# Side-chain swaps in a nanobody designed against a DUF6573 family protein

The target was a DUF6573 family protein from *Desulfovibrio*, or possibly one domain of it.

Target sequence: MKDEQFEYIHVYSRRKALEDGVLVDVSEQARQTGFKVPVAVSQALYAGYIAPDEELLKDGQSVEGRLHDLLTMVQAAAVKRWDGSRVEFDCIFLMRPRIIEKVRCVATIGPGDNGEAVLTVFMPLDE

Starting nanobody: QVQLVESGGGLVQAGGSLRLSCAASGFSGSSILMAWYRQAPGKEREWVAAISGSSHERRYADSVKGRFTISRDNAKNTVYLQMNSLKPEDTAVYYCNVQDIIFGFLPDDYWGQGTQVTVSA

Predicted structure:
Amino acid sequence: MKDEQFEYIHVYSRRKALEDGVLVDVSEQARQTGFKVPVAVSQALYAGYIAPDEELLKDGQSVEGRLHDLLTMVQAAAVKRWDGSRVEFDCIFLMRPRIIEKVRCVATIGPGDNGEAVLTVFMPLDE
Amino acid sequence: QVQLVESGGGLVQAGGSLRLSCAASGFSGSSILMAWYRQAPGKEREWVAAISGSSHERRYADSVKGRFTISRDNAKNTVYLQMNSLKPEDTAVYYCNVQDIIFGFLPDDYWGQGTQVTVSA
């Protein structure tokens, strides 16, 4: 059986992914941006681009601002390119050394552990 | 304008199978999560299964896992629930639910009228 998928589903519940830190819960900030569903961001996207380092903090960058930017781009992309569960888009972040990085992101809507609609934002390599 | 029409319910003996269908029309939202719920007499409505718009993610309540399979046909905008190994405890009105989620706005829930499933001992 190893393999035939069913073990994967049971091991990687959304609750487990959040507990393990594979997903970072950003639902509180997402509500402030206008989302009415739970929202999580992959750990790699969060650590790489949402959580600014010390020098970026001094440049006025913040977790709140970067999350707002990301989630606003999800909204914009979904209006134009949503395929029923998924959209890909680029989001722009100020990084060091004062370089603007364009990051390819993916947002998906799917069922949570209890069938509720949940939103996940990640990078293609996080799949 | 939005319509959900369930079909496929009926009377079946324990151990039998039924396949429910829910045809959806009139949607203009940017995303759709489709699900089945059920409500037995005197009980609260409970979630049964859900499937994402792309059909890549499926979830089931523990009480039906391994016996029920949700699927969808996006060309027909129809969701199915294959119910195998039915038990008397599965007796309920089964409702199709569609969430049409517009980012930045409240999700809109749409419900069908339900289809009765009765499982005799």

The target site comprised a strand–loop–strand segment from Ile109 to Leu119, a helix bearing Val74 to Ala78, and loops around Lys36 and Trp82. Numbering is sequential along each chain, not by an antibody scheme.

All structures and outcomes here were computed, and none was tested experimentally. Each round applied swaps to the nanobody's baseline, the best design so far.

## Round 1: Gly53→Met, Phe105→His

Gly53 in CDR2 grazed target Gly84 and Ser85, and Phe105 in CDR3 grazed target Gly34 and Lys36. The variant was inferior by the score. It had no reliable pose, so crowding by methionine and the polarity of histidine were both only possible causes.

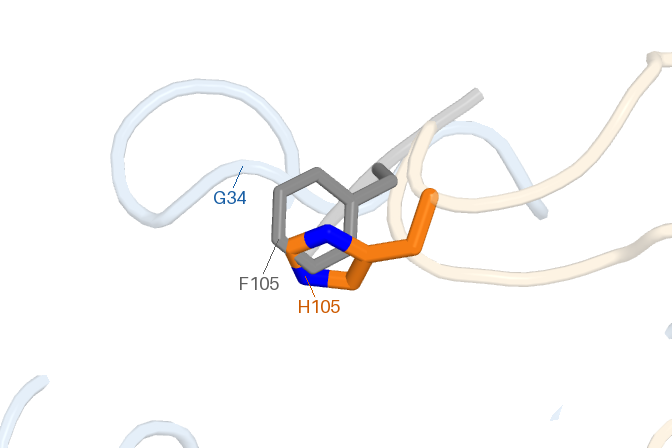
Phe105→His near target Gly34, overlaid on the baseline pose, with the old side chain gray, the new one orange and target residues blue. These views use one predicted model apiece and draw its polar contacts as dashes; the text goes by what most predictions agree on, which may be fewer bonds.

## Round 2: Ser30→Gly, Pro107→Lys

Ser30 in CDR1 lightly touched target Trp82 and Gly84, while Pro107 in CDR3 packed against target Lys36 and Val37. The score was essentially unchanged, and the baseline stayed. Gly30 kept the light contacts, Lys107 found no steady partner, and nanobody Leu106 left target Lys36. This packing appeared dispensable.

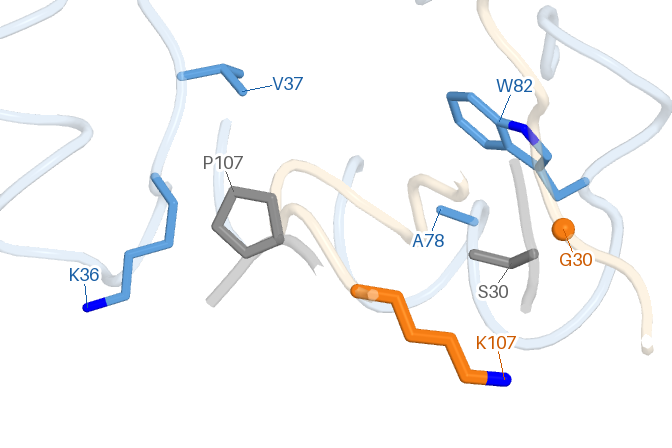
Ser30→Gly and Pro107→Lys with target Lys36, Val37, Ala78 and Trp82.

## Round 3: Glu57→Tyr, Ile101→Pro

Glu57 in CDR2 rested on target Pro111, and Ile101 in CDR3 on target Ile109. The variant scored about level and was not kept. Tyr57 reached target His10, Ser85 and Thr108, and Pro101, also nonpolar, retained Ile109. Nanobody Ser52 and Gly53 gained hydrogen bonds to target Ser85 and Gly84, respectively, while Leu106 lost target Lys36. The gains and losses may have cancelled.

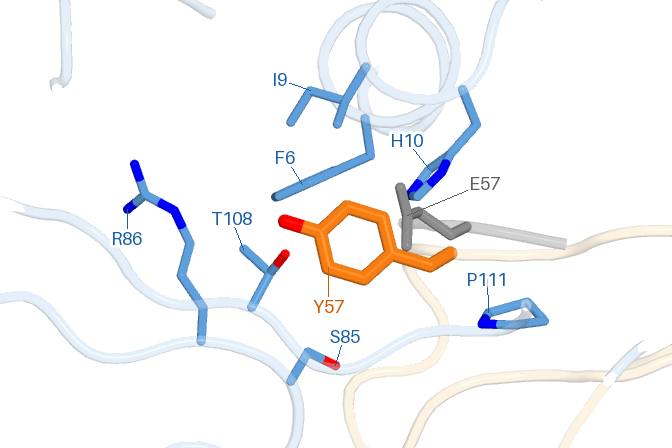
Glu57→Tyr near target His10, Ser85, Thr108 and Pro111.

## Round 4: Ser52→Ile, Gly53→Asn

Ser52 in CDR2 skimmed target Ser85 and Ile109 through Pro111, and Gly53 skimmed target Gly84 and Ser85. By the score, the pair was far inferior. No dependable pose emerged. Both swaps added bulk where CDR2 approached the target, suggesting limited room.

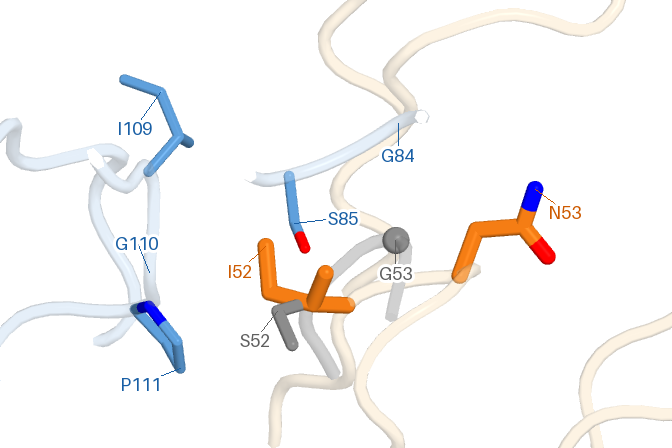
Ser52→Ile and Gly53→Asn beside target Gly84, Ser85 and Ile109 through Pro111.

## Round 5: Gly53→Pro, Phe103→Pro

Gly53 bordered target Gly84 and Ser85, and Phe103 in CDR3 brushed Gln75 and Ala78 of the target helix. The score marked this variant as inferior. Its placement was uncertain. Proline restricts the backbone, a particularly sharp change from flexible glycine, but the two swaps could not be separated.

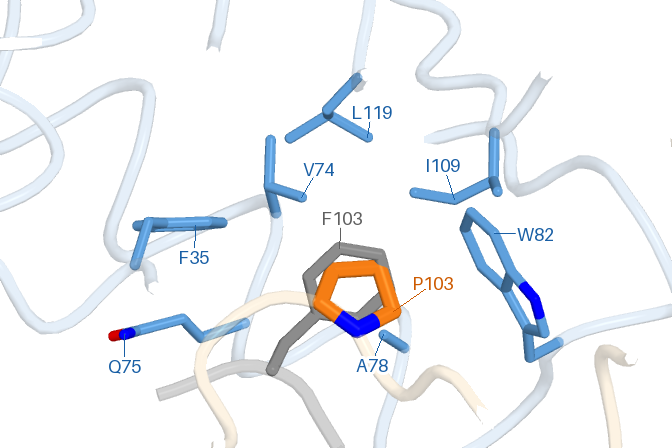
Phe103→Pro near target Val74, Gln75, Ala78 and Trp82.

## Round 6: Ala50→Ser, Gly53→Asn, Ile101→Asp

Ala50 in CDR2 packed on target Pro111, Gly53 lay by target Gly84 and Ser85, and Ile101 packed on target Ile109. The result was far inferior by the score, without a credible pose. Two nonpolar contact residues had become polar, which could have compounded any cost of replacing the glycine.

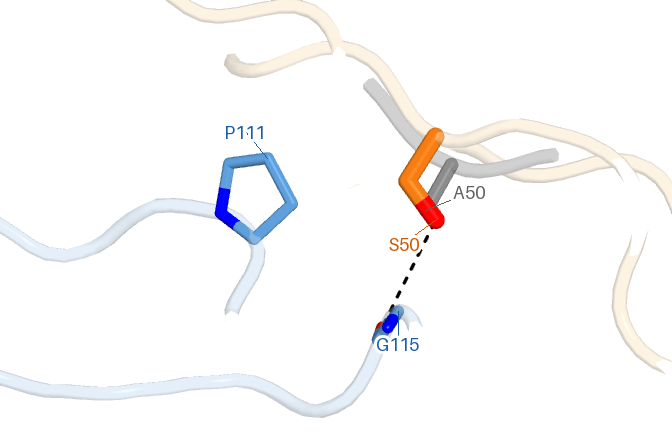
Ala50→Ser with target Pro111 and Gly115.

## Round 7: Ile32→Val, Gly53→Pro

Ile32 in CDR1 made marginal contact with target Gly84, as Gly53 did with Gly84 and Ser85. This combination proved inferior by the score. Pro53 packed on both target residues, but the pose shifted and Val32 had no stable contact. Every variant replacing Gly53 had fared worse, suggesting a need for its small size or flexibility, although it was never swapped alone.

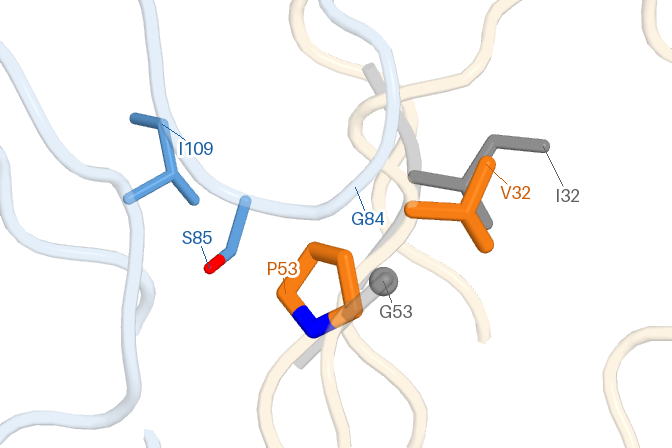
Gly53→Pro and Ile32→Val near target Gly84, Ser85 and Ile109.

## Round 8: Leu33→Gly, Ser54→Arg

Leu33 in CDR1 covered target Gly110, Pro111 and Ala117, and Ser54 in CDR2 hydrogen-bonded to target Ser85. The variant was far inferior by the score and could not be placed with confidence. Glycine removed the side chain covering that nonpolar patch, a plausible cause, though the arginine was not tested separately.

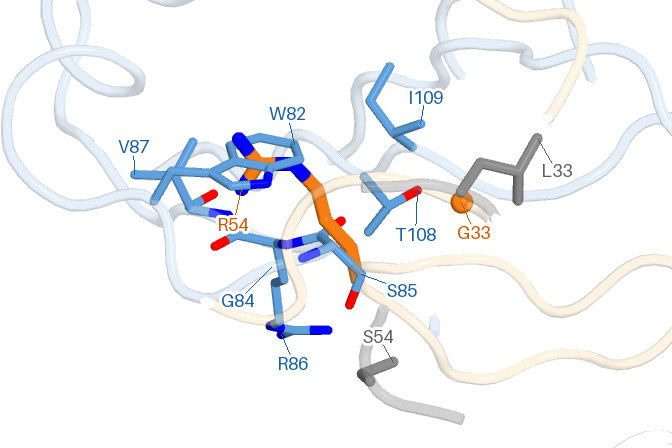
Leu33→Gly and Ser54→Arg overlaid on the baseline pose, near target Trp82, Gly84, Ser85 and Ile109.

## Round 9: Leu33→Asp, Ser52→Asn, Glu57→Asp

Leu33 sat on target Gly110, Pro111 and Ala117, Ser52 just reached target Ser85 and Ile109 through Pro111, and Glu57 leaned on Pro111. Scoring placed the variant far below the baseline, with no convincing pose. Burying Asp33 against a nonpolar surface would probably be costly, and Asn52 may have added crowding.

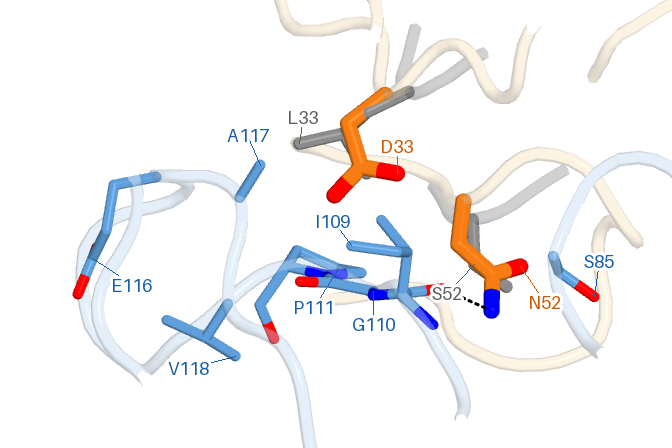
Leu33→Asp and Ser52→Asn with target Ser85, Ile109 through Pro111, and Ala117.

## Round 10: Leu33→Ile, Ser54→Arg, Glu57→Ser

Leu33 and Glu57 both contacted target Pro111, with Leu33 also on Gly110 and Ala117, while Ser54 bonded to target Ser85. The score was comparable, so the baseline stood. Ile33 kept leucine's contacts and added target Ile109, Arg54 formed a salt bridge with target Asp83, and Ser57 stayed on Pro111. Nanobody His56 gained contacts with target Ser85 and Arg86, and Gln99 bonded to the backbone of target Gly115. Tolerance of Arg54 here pointed to Gly33 as the likelier problem in round 8.

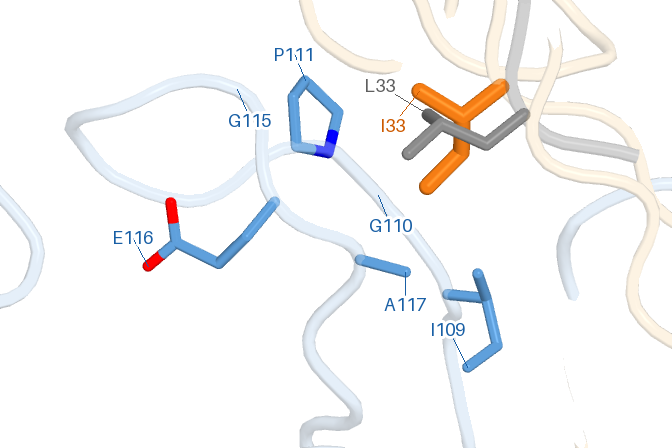
Leu33→Ile against target Ile109, Gly110, Pro111 and Ala117.

## Round 11: Ser30→Ile, Glu57→Asp

Ser30 grazed target Trp82 and Gly84, and Glu57 packed on target Pro111. These swaps left the score about the same and were dropped. Ile30 packed on Trp82, and Asp57 kept Pro111. Both positions seemed permissive, making Asp57 an unlikely sole cause of the decline in round 9.

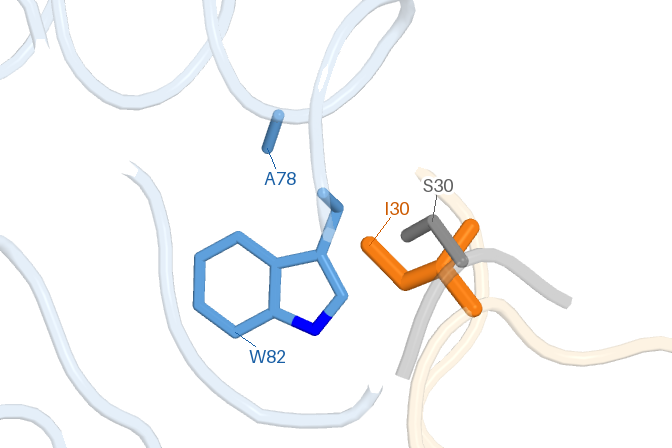
Ser30→Ile beside target Ala78 and Trp82.

## Round 12: Leu33→Tyr, Leu106→Tyr

Leu33 lay over target Gly110, Pro111 and Ala117, and Leu106 in CDR3 lay against target Lys36. The double tyrosine variant was inferior by the score. No pose was well supported. Since Leu106 had lost its contact in earlier rounds without evident cost, an oversized ring at position 33 was the more likely cause.

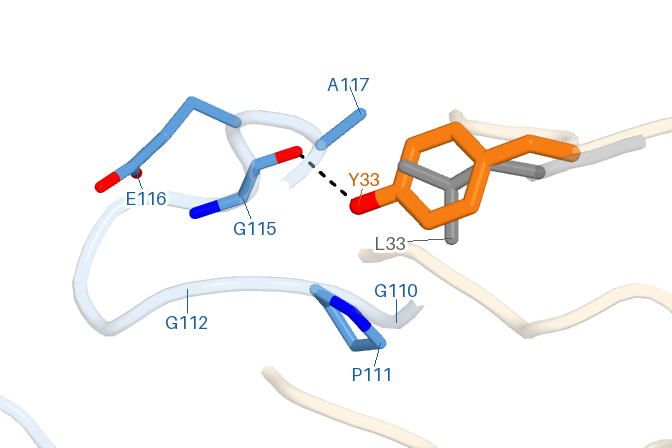
Leu33→Tyr near target Gly110, Pro111, Gly115 and Ala117.

## Round 13: Ser31→Lys, Arg59→Phe

Ser31 in CDR1 packed on target Trp82. Arg59 in CDR2 packed on target Pro111 and Gly112, hydrogen-bonded to the Pro111 backbone and formed a salt bridge with Asp113. By the score, the variant was far inferior, and its pose was unresolved. Phenylalanine could supply neither polar interaction, and the long Lys31 may also have fitted poorly.

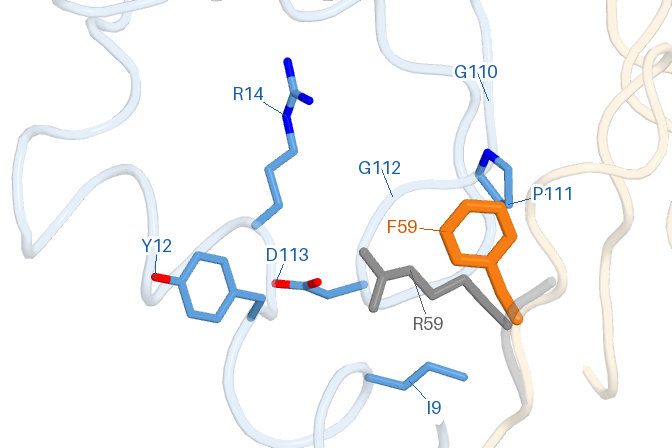
Arg59→Phe overlaid on the baseline pose, near target Pro111, Gly112 and Asp113.

## Round 14: Phe103→Trp, Gly104→Ile, Phe105→Leu

These CDR3 residues touched the target only lightly: Phe103 at Gln75 and Ala78, Gly104 at Gly34 and Gln75, and Phe105 at Gly34 and Lys36. The score scarcely moved, and the baseline was retained. Trp103 packed on target Val79, Ile104 on Phe35, Trp82 and Ile109, and Leu105 on Gly34, Phe35 and Gln75. Nanobody Leu106 lost target Lys36. The contacts did not explain why the added packing brought no gain.

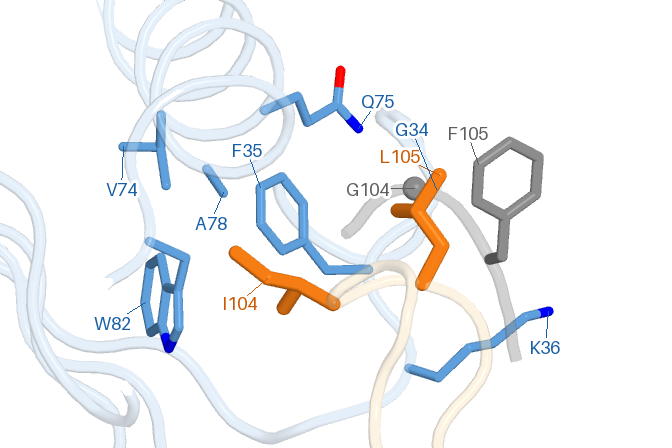
Phe105→Leu and Gly104→Ile with target Gly34, Phe35, Gln75 and Trp82.

## Round 15: Ile32→Tyr, Arg59→Gly, Ile101→Val

Ile32 brushed target Gly84, Arg59 engaged target Pro111 through Asp113, and Ile101 packed on target Ile109. The outcome was inferior by the score, with no trustworthy pose. As in round 13, losing the arginine's salt bridge and hydrogen bond was a plausible reason, though the other swaps may have contributed.

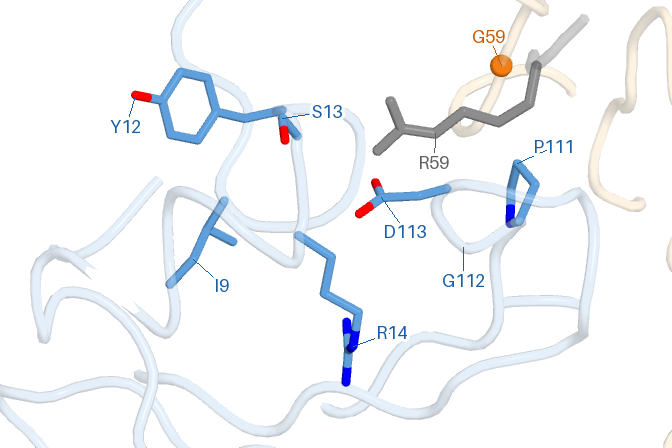
Arg59→Gly near target Pro111, Gly112 and Asp113.

## Round 16: Ile102→Leu, Phe103→Leu

Ile102 in CDR3 had no steady target contact, and Phe103 skimmed target Gln75 and Ala78. The variant was superior by the score and became the baseline. Leu102 still lacked a partner, while Leu103 packed on target Val79 and nanobody Gln99 bonded to the backbone of target Gly115. Both contacts had appeared before without a gain, so better seating of CDR3 was only a tentative explanation.

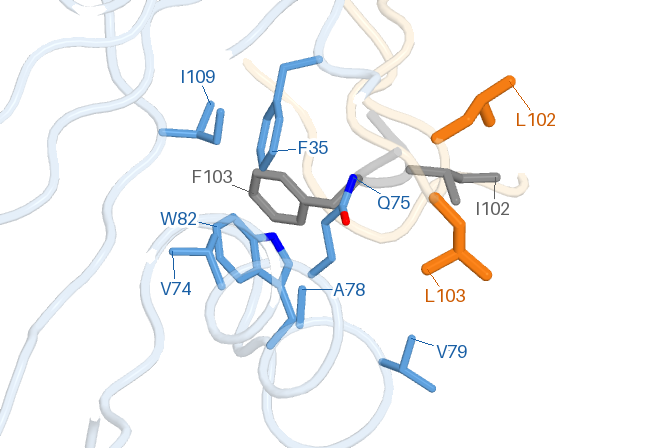
Phe103→Leu and Ile102→Leu near target Gln75, Ala78, Val79 and Trp82.

## Round 17: Ser31→Thr, Leu33→Ile, Leu103→Pro

In this baseline, Ser31 packed on target Trp82 and bonded to the Gly84 backbone. Leu33 covered target Gly110, Pro111 and Ala117, and Leu103 met target Val79. The score showed the variant to be far superior, and all three swaps were carried forward.

Thr31 kept Trp82 but lost the hydrogen bond, Ile33 added target Ile109, and Pro103 only grazed target Ala78. Elsewhere, nanobody Ser30 gained target Gly84, Ile101 gained Val37 and Leu102 gained Trp82, while Phe105 left Trp82 and Ile109. Proline may have held CDR3 in a better-fitting shape. However, Pro103 and Ile33 had each appeared in variants that did not improve, so no single swap could be credited.

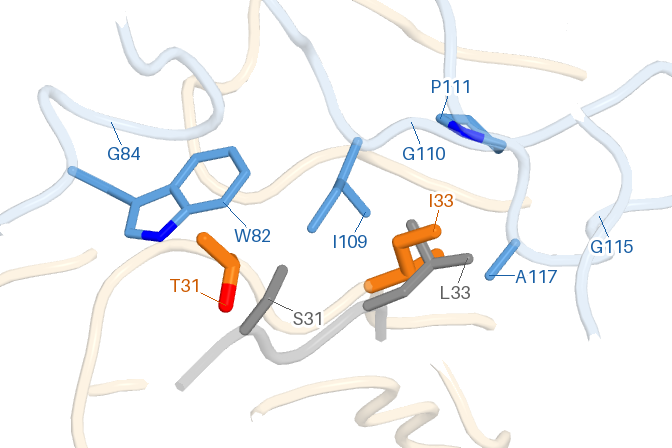
Leu33→Ile and Ser31→Thr with target Trp82, Ile109 through Pro111, and Ala117.

## Round 18: Phe105→Leu, Leu106→Ser

Phe105 now packed among target Phe35, Val74, Gln75, Ala78 and Leu119 and shared a backbone hydrogen bond with Lys36, on which Leu106 rested. The variant was inferior by the score and was discarded. Leu105 gained target Trp82 but lost Val74, Gln75 and the hydrogen bond, and Ser106 only brushed Lys36. CDR1 contacts also shifted, with Ile33 leaving target Ile109. Leucine had been tolerated in round 14, when Phe105 made little contact, but probably filled this pocket less well than the ring.

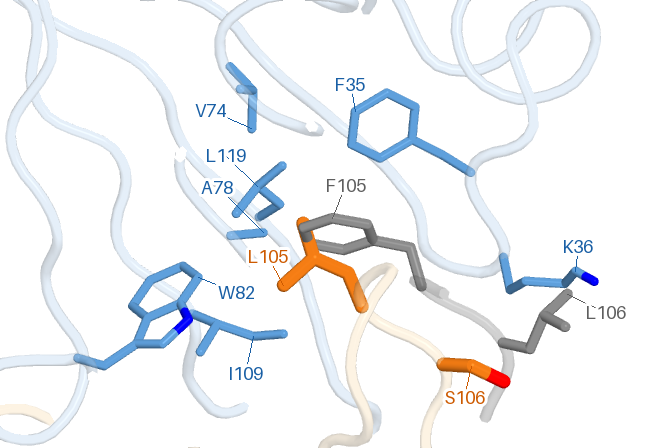
Phe105→Leu and Leu106→Ser with target Phe35, Lys36, Val74, Ala78 and Leu119.

## The final design

The round 17 design was the best overall, far superior to the start by the score, with a confidently predicted interface. It carried Ser31→Thr, Leu33→Ile, Ile102→Leu and Phe103→Pro.

Final nanobody: QVQLVESGGGLVQAGGSLRLSCAASGFSGSTIIMAWYRQAPGKEREWVAAISGSSHERRYADSVKGRFTISRDNAKNTVYLQMNSLKPEDTAVYYCNVQDILPGFLPDDYWGQGTQVTVSA

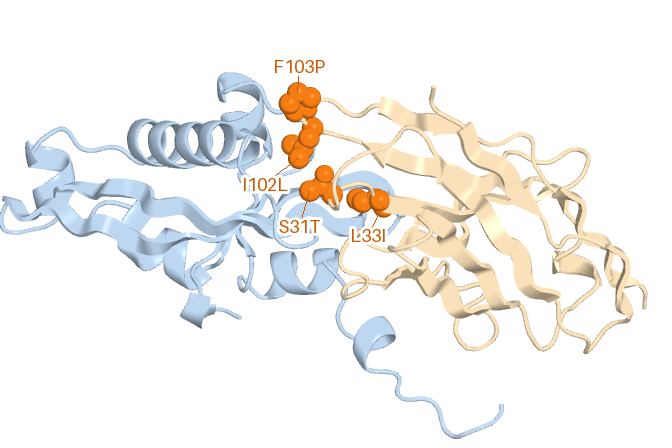
The final complex, with the target pale blue, the nanobody pale orange and side chains differing from the start as orange spheres.

## What the predictions favor against this target

The predictions favored a medium-sized aliphatic residue at nanobody position 33, over target Ile109 through Pro111 and Ala117. Beside it, Ala50 and Arg59 met target Pro111, the arginine also pairing with Asp113, while framework Trp47 covered target Asp113 through Gly115. Small residues suited positions 52 and 53 near target Ser85, and serine or threonine suited position 31 against target Trp82.

In CDR3, the favored arrangement placed nonpolar Ile101 and Leu102 on target Ile109, proline at 103, and Phe105 between target Phe35 and the helix. Gln99 added hydrogen bonds to the target backbone at Gly115 and Ala117. Nanobody positions 30, 54, 57 and 107 appeared more tolerant.

The predictions argued against glycine, aspartate or tyrosine at position 33, enlarging Ser52 or Gly53, removing Arg59, and shrinking Phe105 and Leu106 together once the pocket was occupied. Added contacts alone often brought no gain. Because every round combined swaps, these preferences remain inferences.